# Nanobody variants against a bacterial DUF86 domain-containing protein

Target sequence: MVRPEVLQRRLEQLAFYLEVLERLRRYDEATFLADPEHYGSAERFLQLAIEALNDMGGHVVADLQLGRVQWARDIPRLLREKGYLDPHLESIWLQMIGFRNILVHDYLDLDRRVVYRVLQEHLDDLRALAAVFARFLE

Starting nanobody (numbered sequentially along the chain, as is the target): QVQLVESGGGLVQAGGSLRLSCAASRSVLMLYAVGWYRQAPGKQRELVADISRAGSTNYADSVKGRFTIARDNAKNTAYLQMNSLKPEDTAVYYCNAKINGSTTIELWGQGTQVTVSS

Folding the sequences together gives this model.
């Protein structure tokens, strides 16, 4: 059985991260790239948002016993295989995991234009992934 | 699944007021932009008002100055305050919640009847 209170708290945290990110979208690219307070905030809150999705996914996989998780990428796969996640959302989530790995492990190689593109084009994708977890709150 | 449930409809005389509520079945409404639509008999469903996640509002010209949309994410509810009602406001009013990413997620309520008598 999925523990709805754990998911609800994570969804509230994620919603807060997305609110901060939404405000950062107001900057044009030149302004964003010129100010470490803008791109640093975006990078950190994008990392936190993706980690919140992974954590919620891990809780669901464990609580429903959907399979072994060794890597973050196992979580979208297991949810898709068990019918909780469509293949399009799986693909988006895997791309976000890859992006998060760059933020954490390859920061000096990070192209901040990619950060800006994620900020401008993918916040609703993160919201769509978060909405997957709403079914487990019932 | 998350369900939207409208309330607050009914019969009211012209010039009167009603407040519609839209409650989500789980505390996830903060993920969605929210809108109110209406459909009169024989007409297509039309947007009345919407409110973004950040609180920015938009109104149809026919209701500007008379209707106010609001959201209260802590109560997981959105509202439509309808003042100075006219017979042409008679319709079924639907709550809509939407996420427009690479995939669109859209929720509709069952609708609530508003009838404005002259």
């Amino acid at each position: 059985m999925v523990r709805p209170e754990v998911l609800q708290r994570r969804l509230e945290q994620l919603a807060f991260y997305l609110e901060v990110l939404e405000r950062l979208r107001r900057y044009d690219e030149a302004t964003f790239l010129a100010d470490p307070e803008h791109y640093g905030s975006a990078e950190r809150f994008l990392q936190l948002a993706i980690e919140a999705l992974n954590d919620m996914g891990g809780h669901v996989v464990a609580d429903l016993q959907l399979g072994r998780v060794q890597w973050a990428r196992d979580i979208p796969r297991l949810l898709r295989e068990k019918g909780y996640l469509d293949p399009h959302l799986e693909s988006i989530w895997l791309q976000m995991i890859g992006f998060r790995n760059i933020l954490v492990h390859d920061y000096l190689d990070l192209d901040r234009r990619v950060v800006y593109r994620v900020l401008q084009e993918h916040l609703d994708d993160l919201r769509a992934l978060a909405a997957v977890f709403a079914r487990f709150l019932e | 699944q998350v369900q939207l449930v409208e309330s607050g409809g009914g019969l009211v005389q012209a010039g009167g007021s009603l407040r519609l509520s839209c409650a989500a079945s789980r505390s996830v409404l903060m993920l969605y932009a929210v809108g109110w639509y209406r459909q009169a008999p024989g007409k297509q469903r039309e947007l009345v008002a919407d409110i973004s996640r950040a609180g920015s509002t938009n109104y149809a010209d026919s209701v500007k100055g008379r209707f106010t949309i609001a959201r209260d994410n802590a109560k997981n509810t959105a509202y439509l305050q309808m003042n100075s009602l006219k017979p042409e406001d008679t319709a079924v009013y639907y709550c809509n919640a939407k996420i427009n990413g690479s995939t669109t997620i859209e929720l509709w309520g069952q609708g609530t009847q508003v009838t404005v008598s002259s």

All structures and outcomes below were computed, and none has been tested experimentally.

## CDR1 and CDR2 along the target's C-terminal region

Trial 1 made the swap R26S in CDR1 of the starting design, the first baseline. The binder's Arg26 had hydrogen-bonded to the backbone of target Leu137 and rested against Leu137 and Glu138. The variant showed greatly reduced predicted binding, and no reliable complex was obtained. Serine was probably too short to reach the end of the target chain.

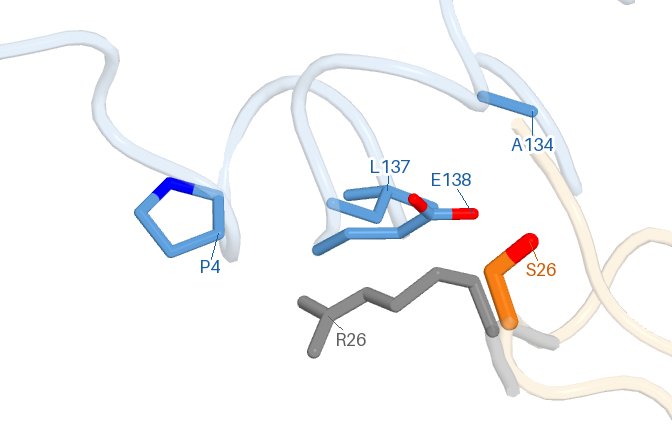
R26S near target Ala134, Leu137 and Glu138, with the old side chain gray, the new one orange and target residues blue. Here and below, any dashes link polar atoms that lie close in one sampled model; the text counts only contacts that most of the models share.

Trial 2 introduced R53D in CDR2, where Arg53 had formed a salt bridge with target Asp124 while lying against the like-charged Arg127. The variant roughly matched the baseline in predicted binding and was not kept. Asp53 paired with Arg127 but sat near the target's acidic Glu22 and Asp124, and binder Met30 lost contact with target Glu12. On this mixed-charge patch, either charge apparently met both attraction and repulsion.

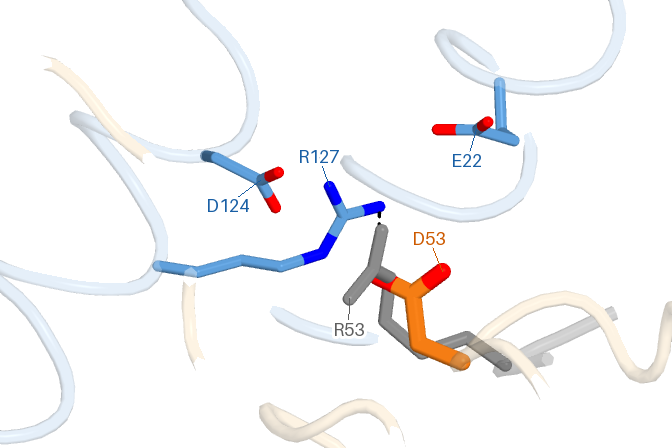
R53D with target Glu22, Asp124 and Arg127.

Trial 3 tested V28S at a CDR1 valine that had leaned on target Ala134. Its predicted effect was to reduce binding sharply, leaving the binder without a dependable placement. A small polar side chain presumably could not replace the nonpolar contact.

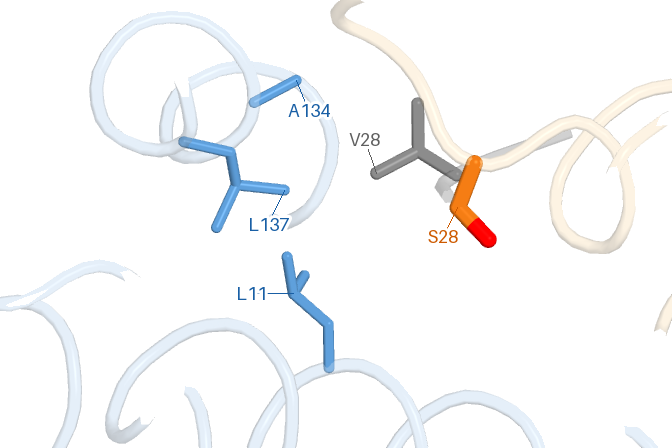
V28S, overlaid on the baseline pose, with target Leu11, Ala134 and Leu137.

Trial 4 replaced the same valine, next to target Ala134, through V28I. According to the model, this swap likely diminished binding severely, and the pose was again uncertain. Since isoleucine is also nonpolar, the position appeared sensitive to size as well as chemistry.

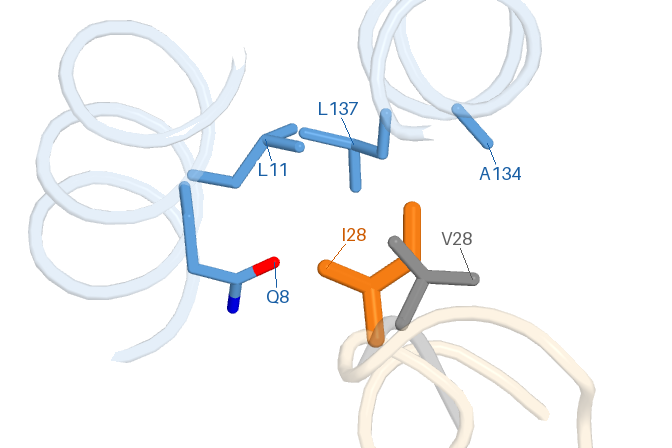
V28I, overlaid on the baseline pose, with target Gln8, Leu11, Ala134 and Leu137.

## The surface from Asp125 to Ala131

Trial 5 placed S102R in CDR3. Ser102 had touched target His88 and hydrogen-bonded to target Asp125 through both backbone and side chain. The substitution enhanced predicted affinity and became the baseline. Arg102 kept the backbone bond, formed a salt bridge with Asp125, hydrogen-bonded to target Gln95 and lay along Ile92 and His122. Its length and charge likely allowed it to link these target helices. Elsewhere, binder Arg26 gained bonds to the backbone of target Ala134 and Arg135, and binder Thr103 met target Leu89, while binder Met30 lost its Glu12 contact.

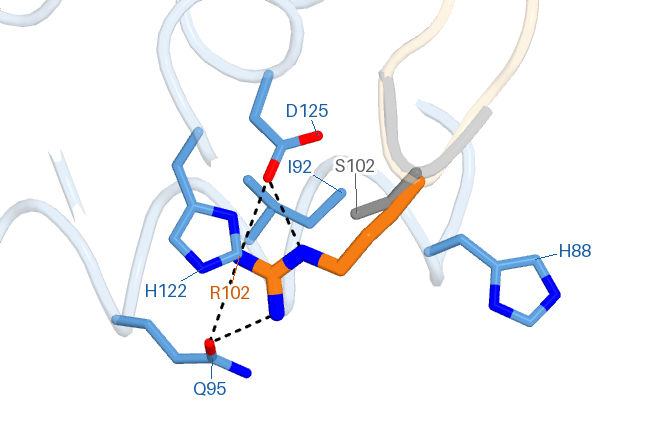
S102R with target His88, Ile92, Gln95, His122 and Asp125.

Trial 6 combined Y32D/I105Y. Tyr32 in CDR1 had only grazed target Ala131, and Ile105 in CDR3 had sat against target Ala128. With these swaps, predicted affinity fell steeply and no credible pose emerged. A charge or a bulky ring might fit poorly against these alanines, but the two effects could not be separated.

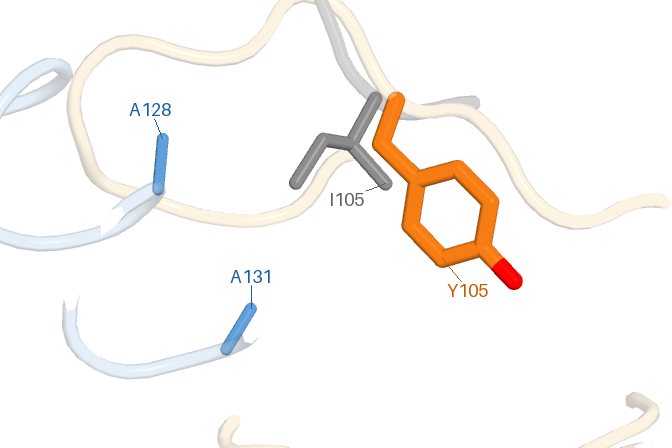
I105Y, overlaid on the baseline pose, with target Ala128 and Ala131.

Trial 7 made Y32Q alone, at the tyrosine that skimmed target Ala131. The variant showed much weaker predicted binding, with no well-defined complex. So slight a contact did not explain the loss. The ring may have supported the binder's own loops, in which case Y32D could also have sufficed for the preceding result.

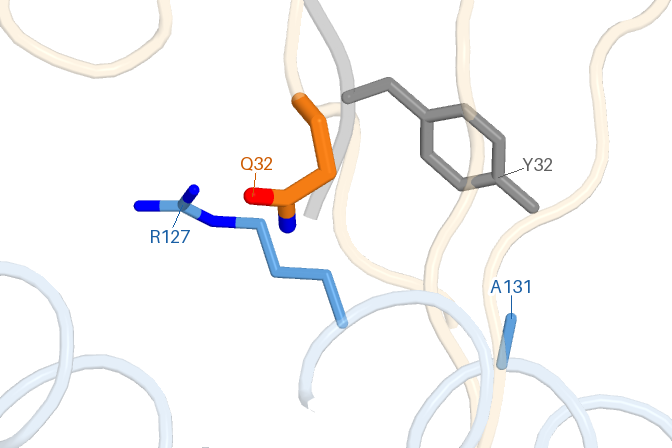
Y32Q, overlaid on the baseline pose, with target Arg127 and Ala131.

## The flanks at Glu22 and Ala134

Trial 8 introduced A54I in CDR2, where Ala54 had scarcely reached target Glu22. The variant outperformed the baseline in predicted binding and was carried forward with S102R. Ile54 contacted target Glu19, Glu22 and Arg23, although binder Arg26 no longer rested on target Leu137. Charged residues have nonpolar stems, and the larger side chain probably covered them where alanine had left a gap.

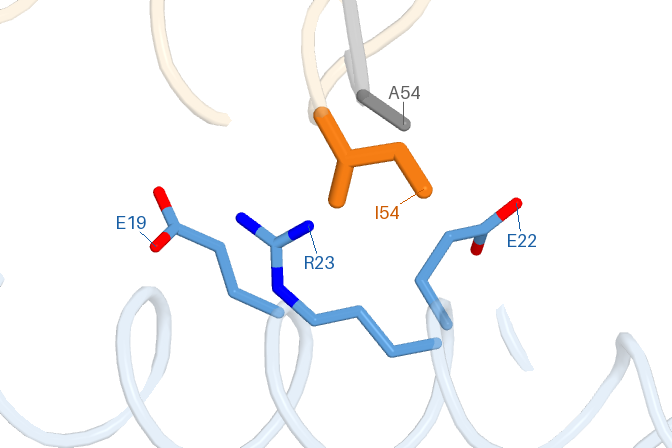
A54I with target Glu19, Glu22 and Arg23.

Trial 9 applied V28I to this new baseline, in which Val28 still lay on target Ala134. The predicted effect was to reduce binding, though less drastically than in trial 4, and valine was retained. Ile28 kept the Ala134 contact and binder Arg26 regained Leu137, so the contacts gave no clear cause. A snug site with little room for another carbon would fit both isoleucine results.

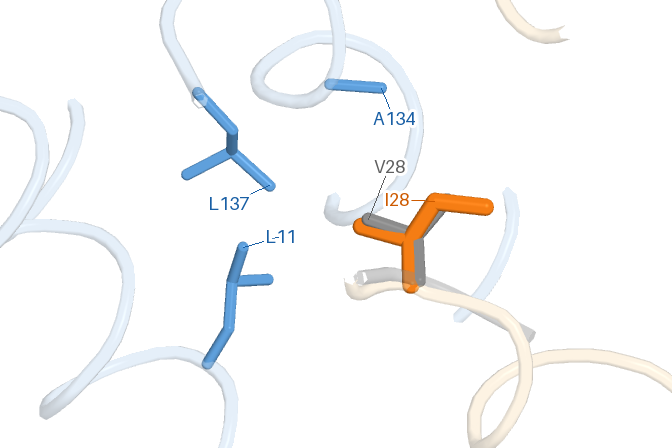
V28I with target Leu11, Ala134 and Leu137.

## The center of the interface and its neighbors

Trial 10 tested R102Q. Arg102 had held the salt bridge to target Asp125, a hydrogen bond to Gln95, backbone bonds to His88 and Asp125, and contacts with Ile92 and His122. The model indicated that the swap likely diminished binding greatly. Gln102 retained only its backbone bond and packing with Asp125, and binder Thr103 lost target Leu89. Like serine, glutamine lacked the charge and reach that seemed to give arginine its advantage.

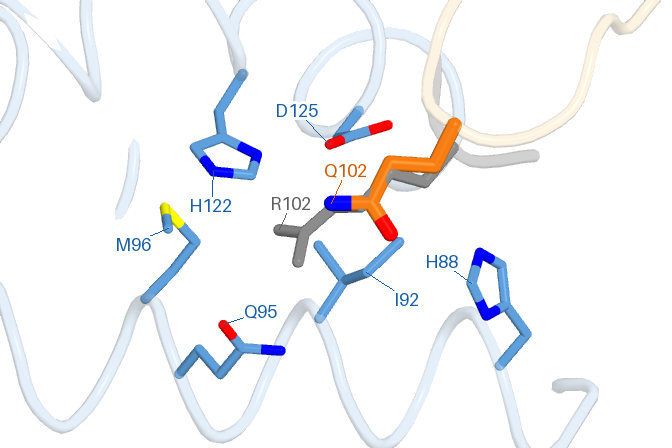
R102Q with target His88, Ile92, Gln95, His122 and Asp125.

Trial 11 made I99V in CDR3, where Ile99 had nestled against target Asp124, Arg127 and Ala128. The substitution strongly reduced predicted affinity, and the model could not place the binder with confidence. The removal of just one carbon suggested that this central spot needed to be filled closely.

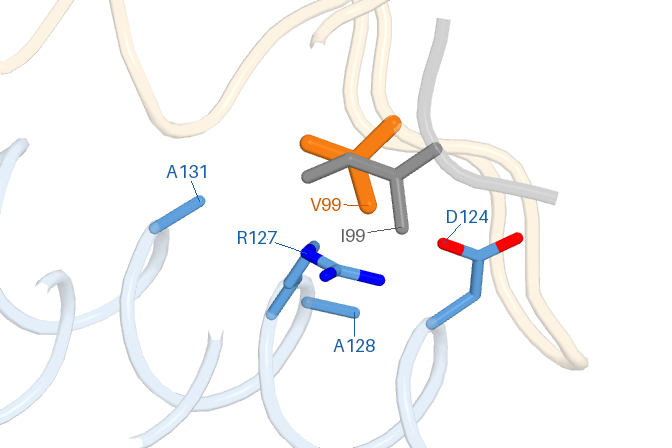
I99V, overlaid on the baseline pose, with target Asp124, Arg127 and Ala128.

Trial 12 paired M30I/T103Y. Met30 in CDR1 had spanned target Leu11, Glu12 and Ala15, and Thr103 in CDR3 had touched target Leu89. With both swaps, predicted affinity was about preserved, and the baseline stood. Ile30 reached only Ala15, whereas Tyr103 spread over target Asp86, His88, Leu89 and Ala128. Binder Leu31 gained target Leu11, but the backbone bonds from binder Ser27 to Gln8 and from Arg102 to His88 disappeared. Gains and losses may have canceled.

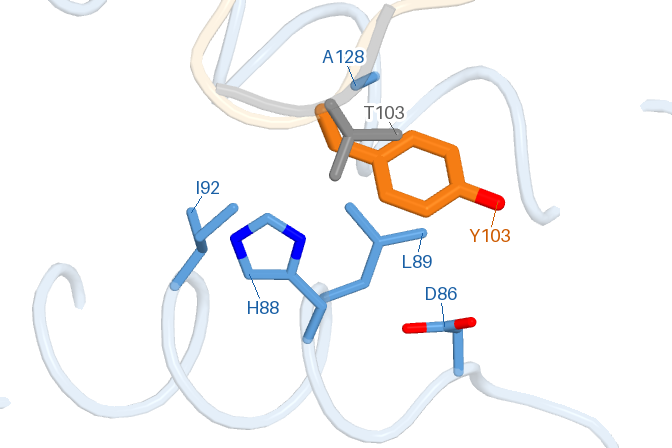
T103Y with target Asp86, His88, Leu89 and Ala128.

Trial 13 combined R53H/I54M in CDR2. Arg53 had bridged to target Asp124 beside Arg127, and Ile54 had covered target Glu19, Glu22 and Arg23. The variant showed essentially unchanged predicted binding and was not adopted. His53 stayed against Arg127, shedding both the salt bridge and the repulsion, while Met54 touched Glu19 and Glu22. As in trial 2, the Asp124 salt bridge appeared dispensable.

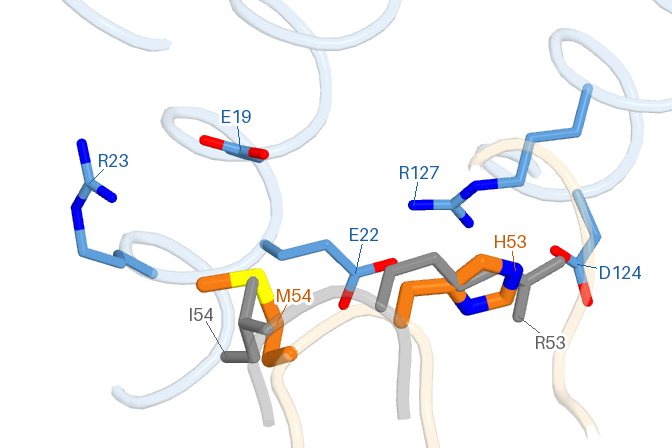
R53H/I54M with target Glu19, Glu22, Arg23, Asp124 and Arg127.

## CDR1 between the ends of the target chain

Trial 14 introduced R26K/S27R. By then Arg26 only brushed target Ala134, Leu137 and Glu138, while the backbone of Ser27 hydrogen-bonded to target Gln8. The variant outperformed the baseline in predicted binding, and both swaps were kept. Lys26 rested on Leu137 and bonded to its backbone, and Arg27 added side-chain contact with Gln8 to the existing bond. The loop probably held both ends of the target more closely, although neither swap could be credited alone.

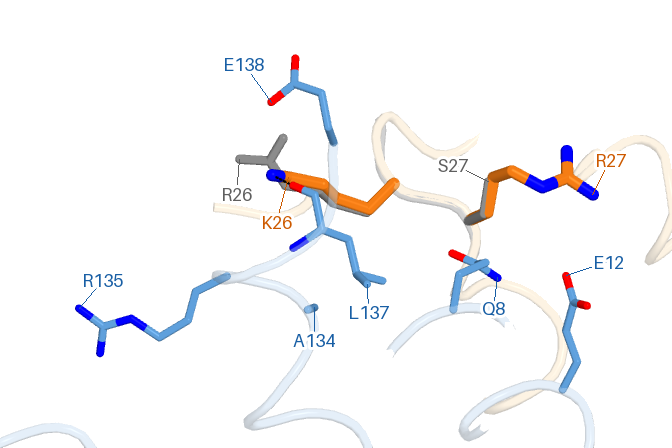
R26K/S27R with target Gln8, Ala134, Leu137 and Glu138.

Trial 15 tested L31V, at a leucine that had fitted against target Leu11, Ala130 and Ala131. Its predicted effect was a large reduction in binding, with no trustworthy pose. Valine was likely too short to fill this nonpolar patch between helices.

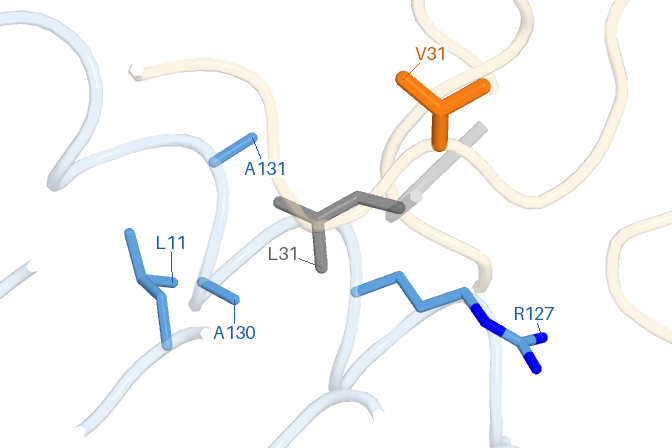
L31V, overlaid on the baseline pose, with target Leu11, Ala130 and Ala131.

## The resulting design

The best design carried R26K/S27R/A54I/S102R. It was predicted to bind far better than the starting nanobody, through a confidently modeled interface.

Final sequence: QVQLVESGGGLVQAGGSLRLSCAASKRVLMLYAVGWYRQAPGKQRELVADISRIGSTNYADSVKGRFTIARDNAKNTAYLQMNSLKPEDTAVYYCNAKINGRTTIELWGQGTQVTVSS

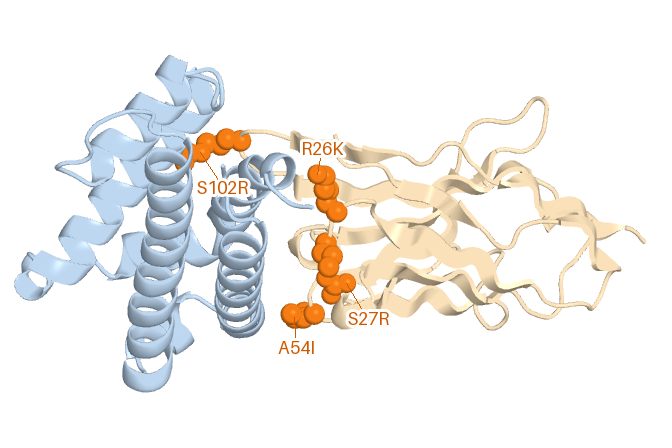
The final complex, with the target pale blue, the binder pale orange and the side chains that differ from the start as orange spheres.

## What the target wants from a binder

The predictions favored closely sized nonpolar side chains against the target's alanine-rich helix: binder Val28 on Ala134, Leu31 on Ala130, Ala131 and Leu11, and Ile99 among Asp124, Arg127 and Ala128. They also favored keeping binder Tyr32, despite its marginal contact.

Around this core, they favored arginine at binder position 102 to engage target Asp125 and Gln95, and a sizable nonpolar residue at 54 to cover the stems of target Glu19 and Glu22. A long basic residue was preferred at 26, near target Leu137, with Lys26 and Arg27 doing best as a pair. Position 53 tolerated either charge, and changes at 30 and 103 were tolerated together.

The changes to avoid, by these predictions, were shortening binder residues 26, 31 or 99, replacing Val28 with a polar or larger residue, removing the ring at 32, and exchanging Arg102 for a shorter, neutral side chain.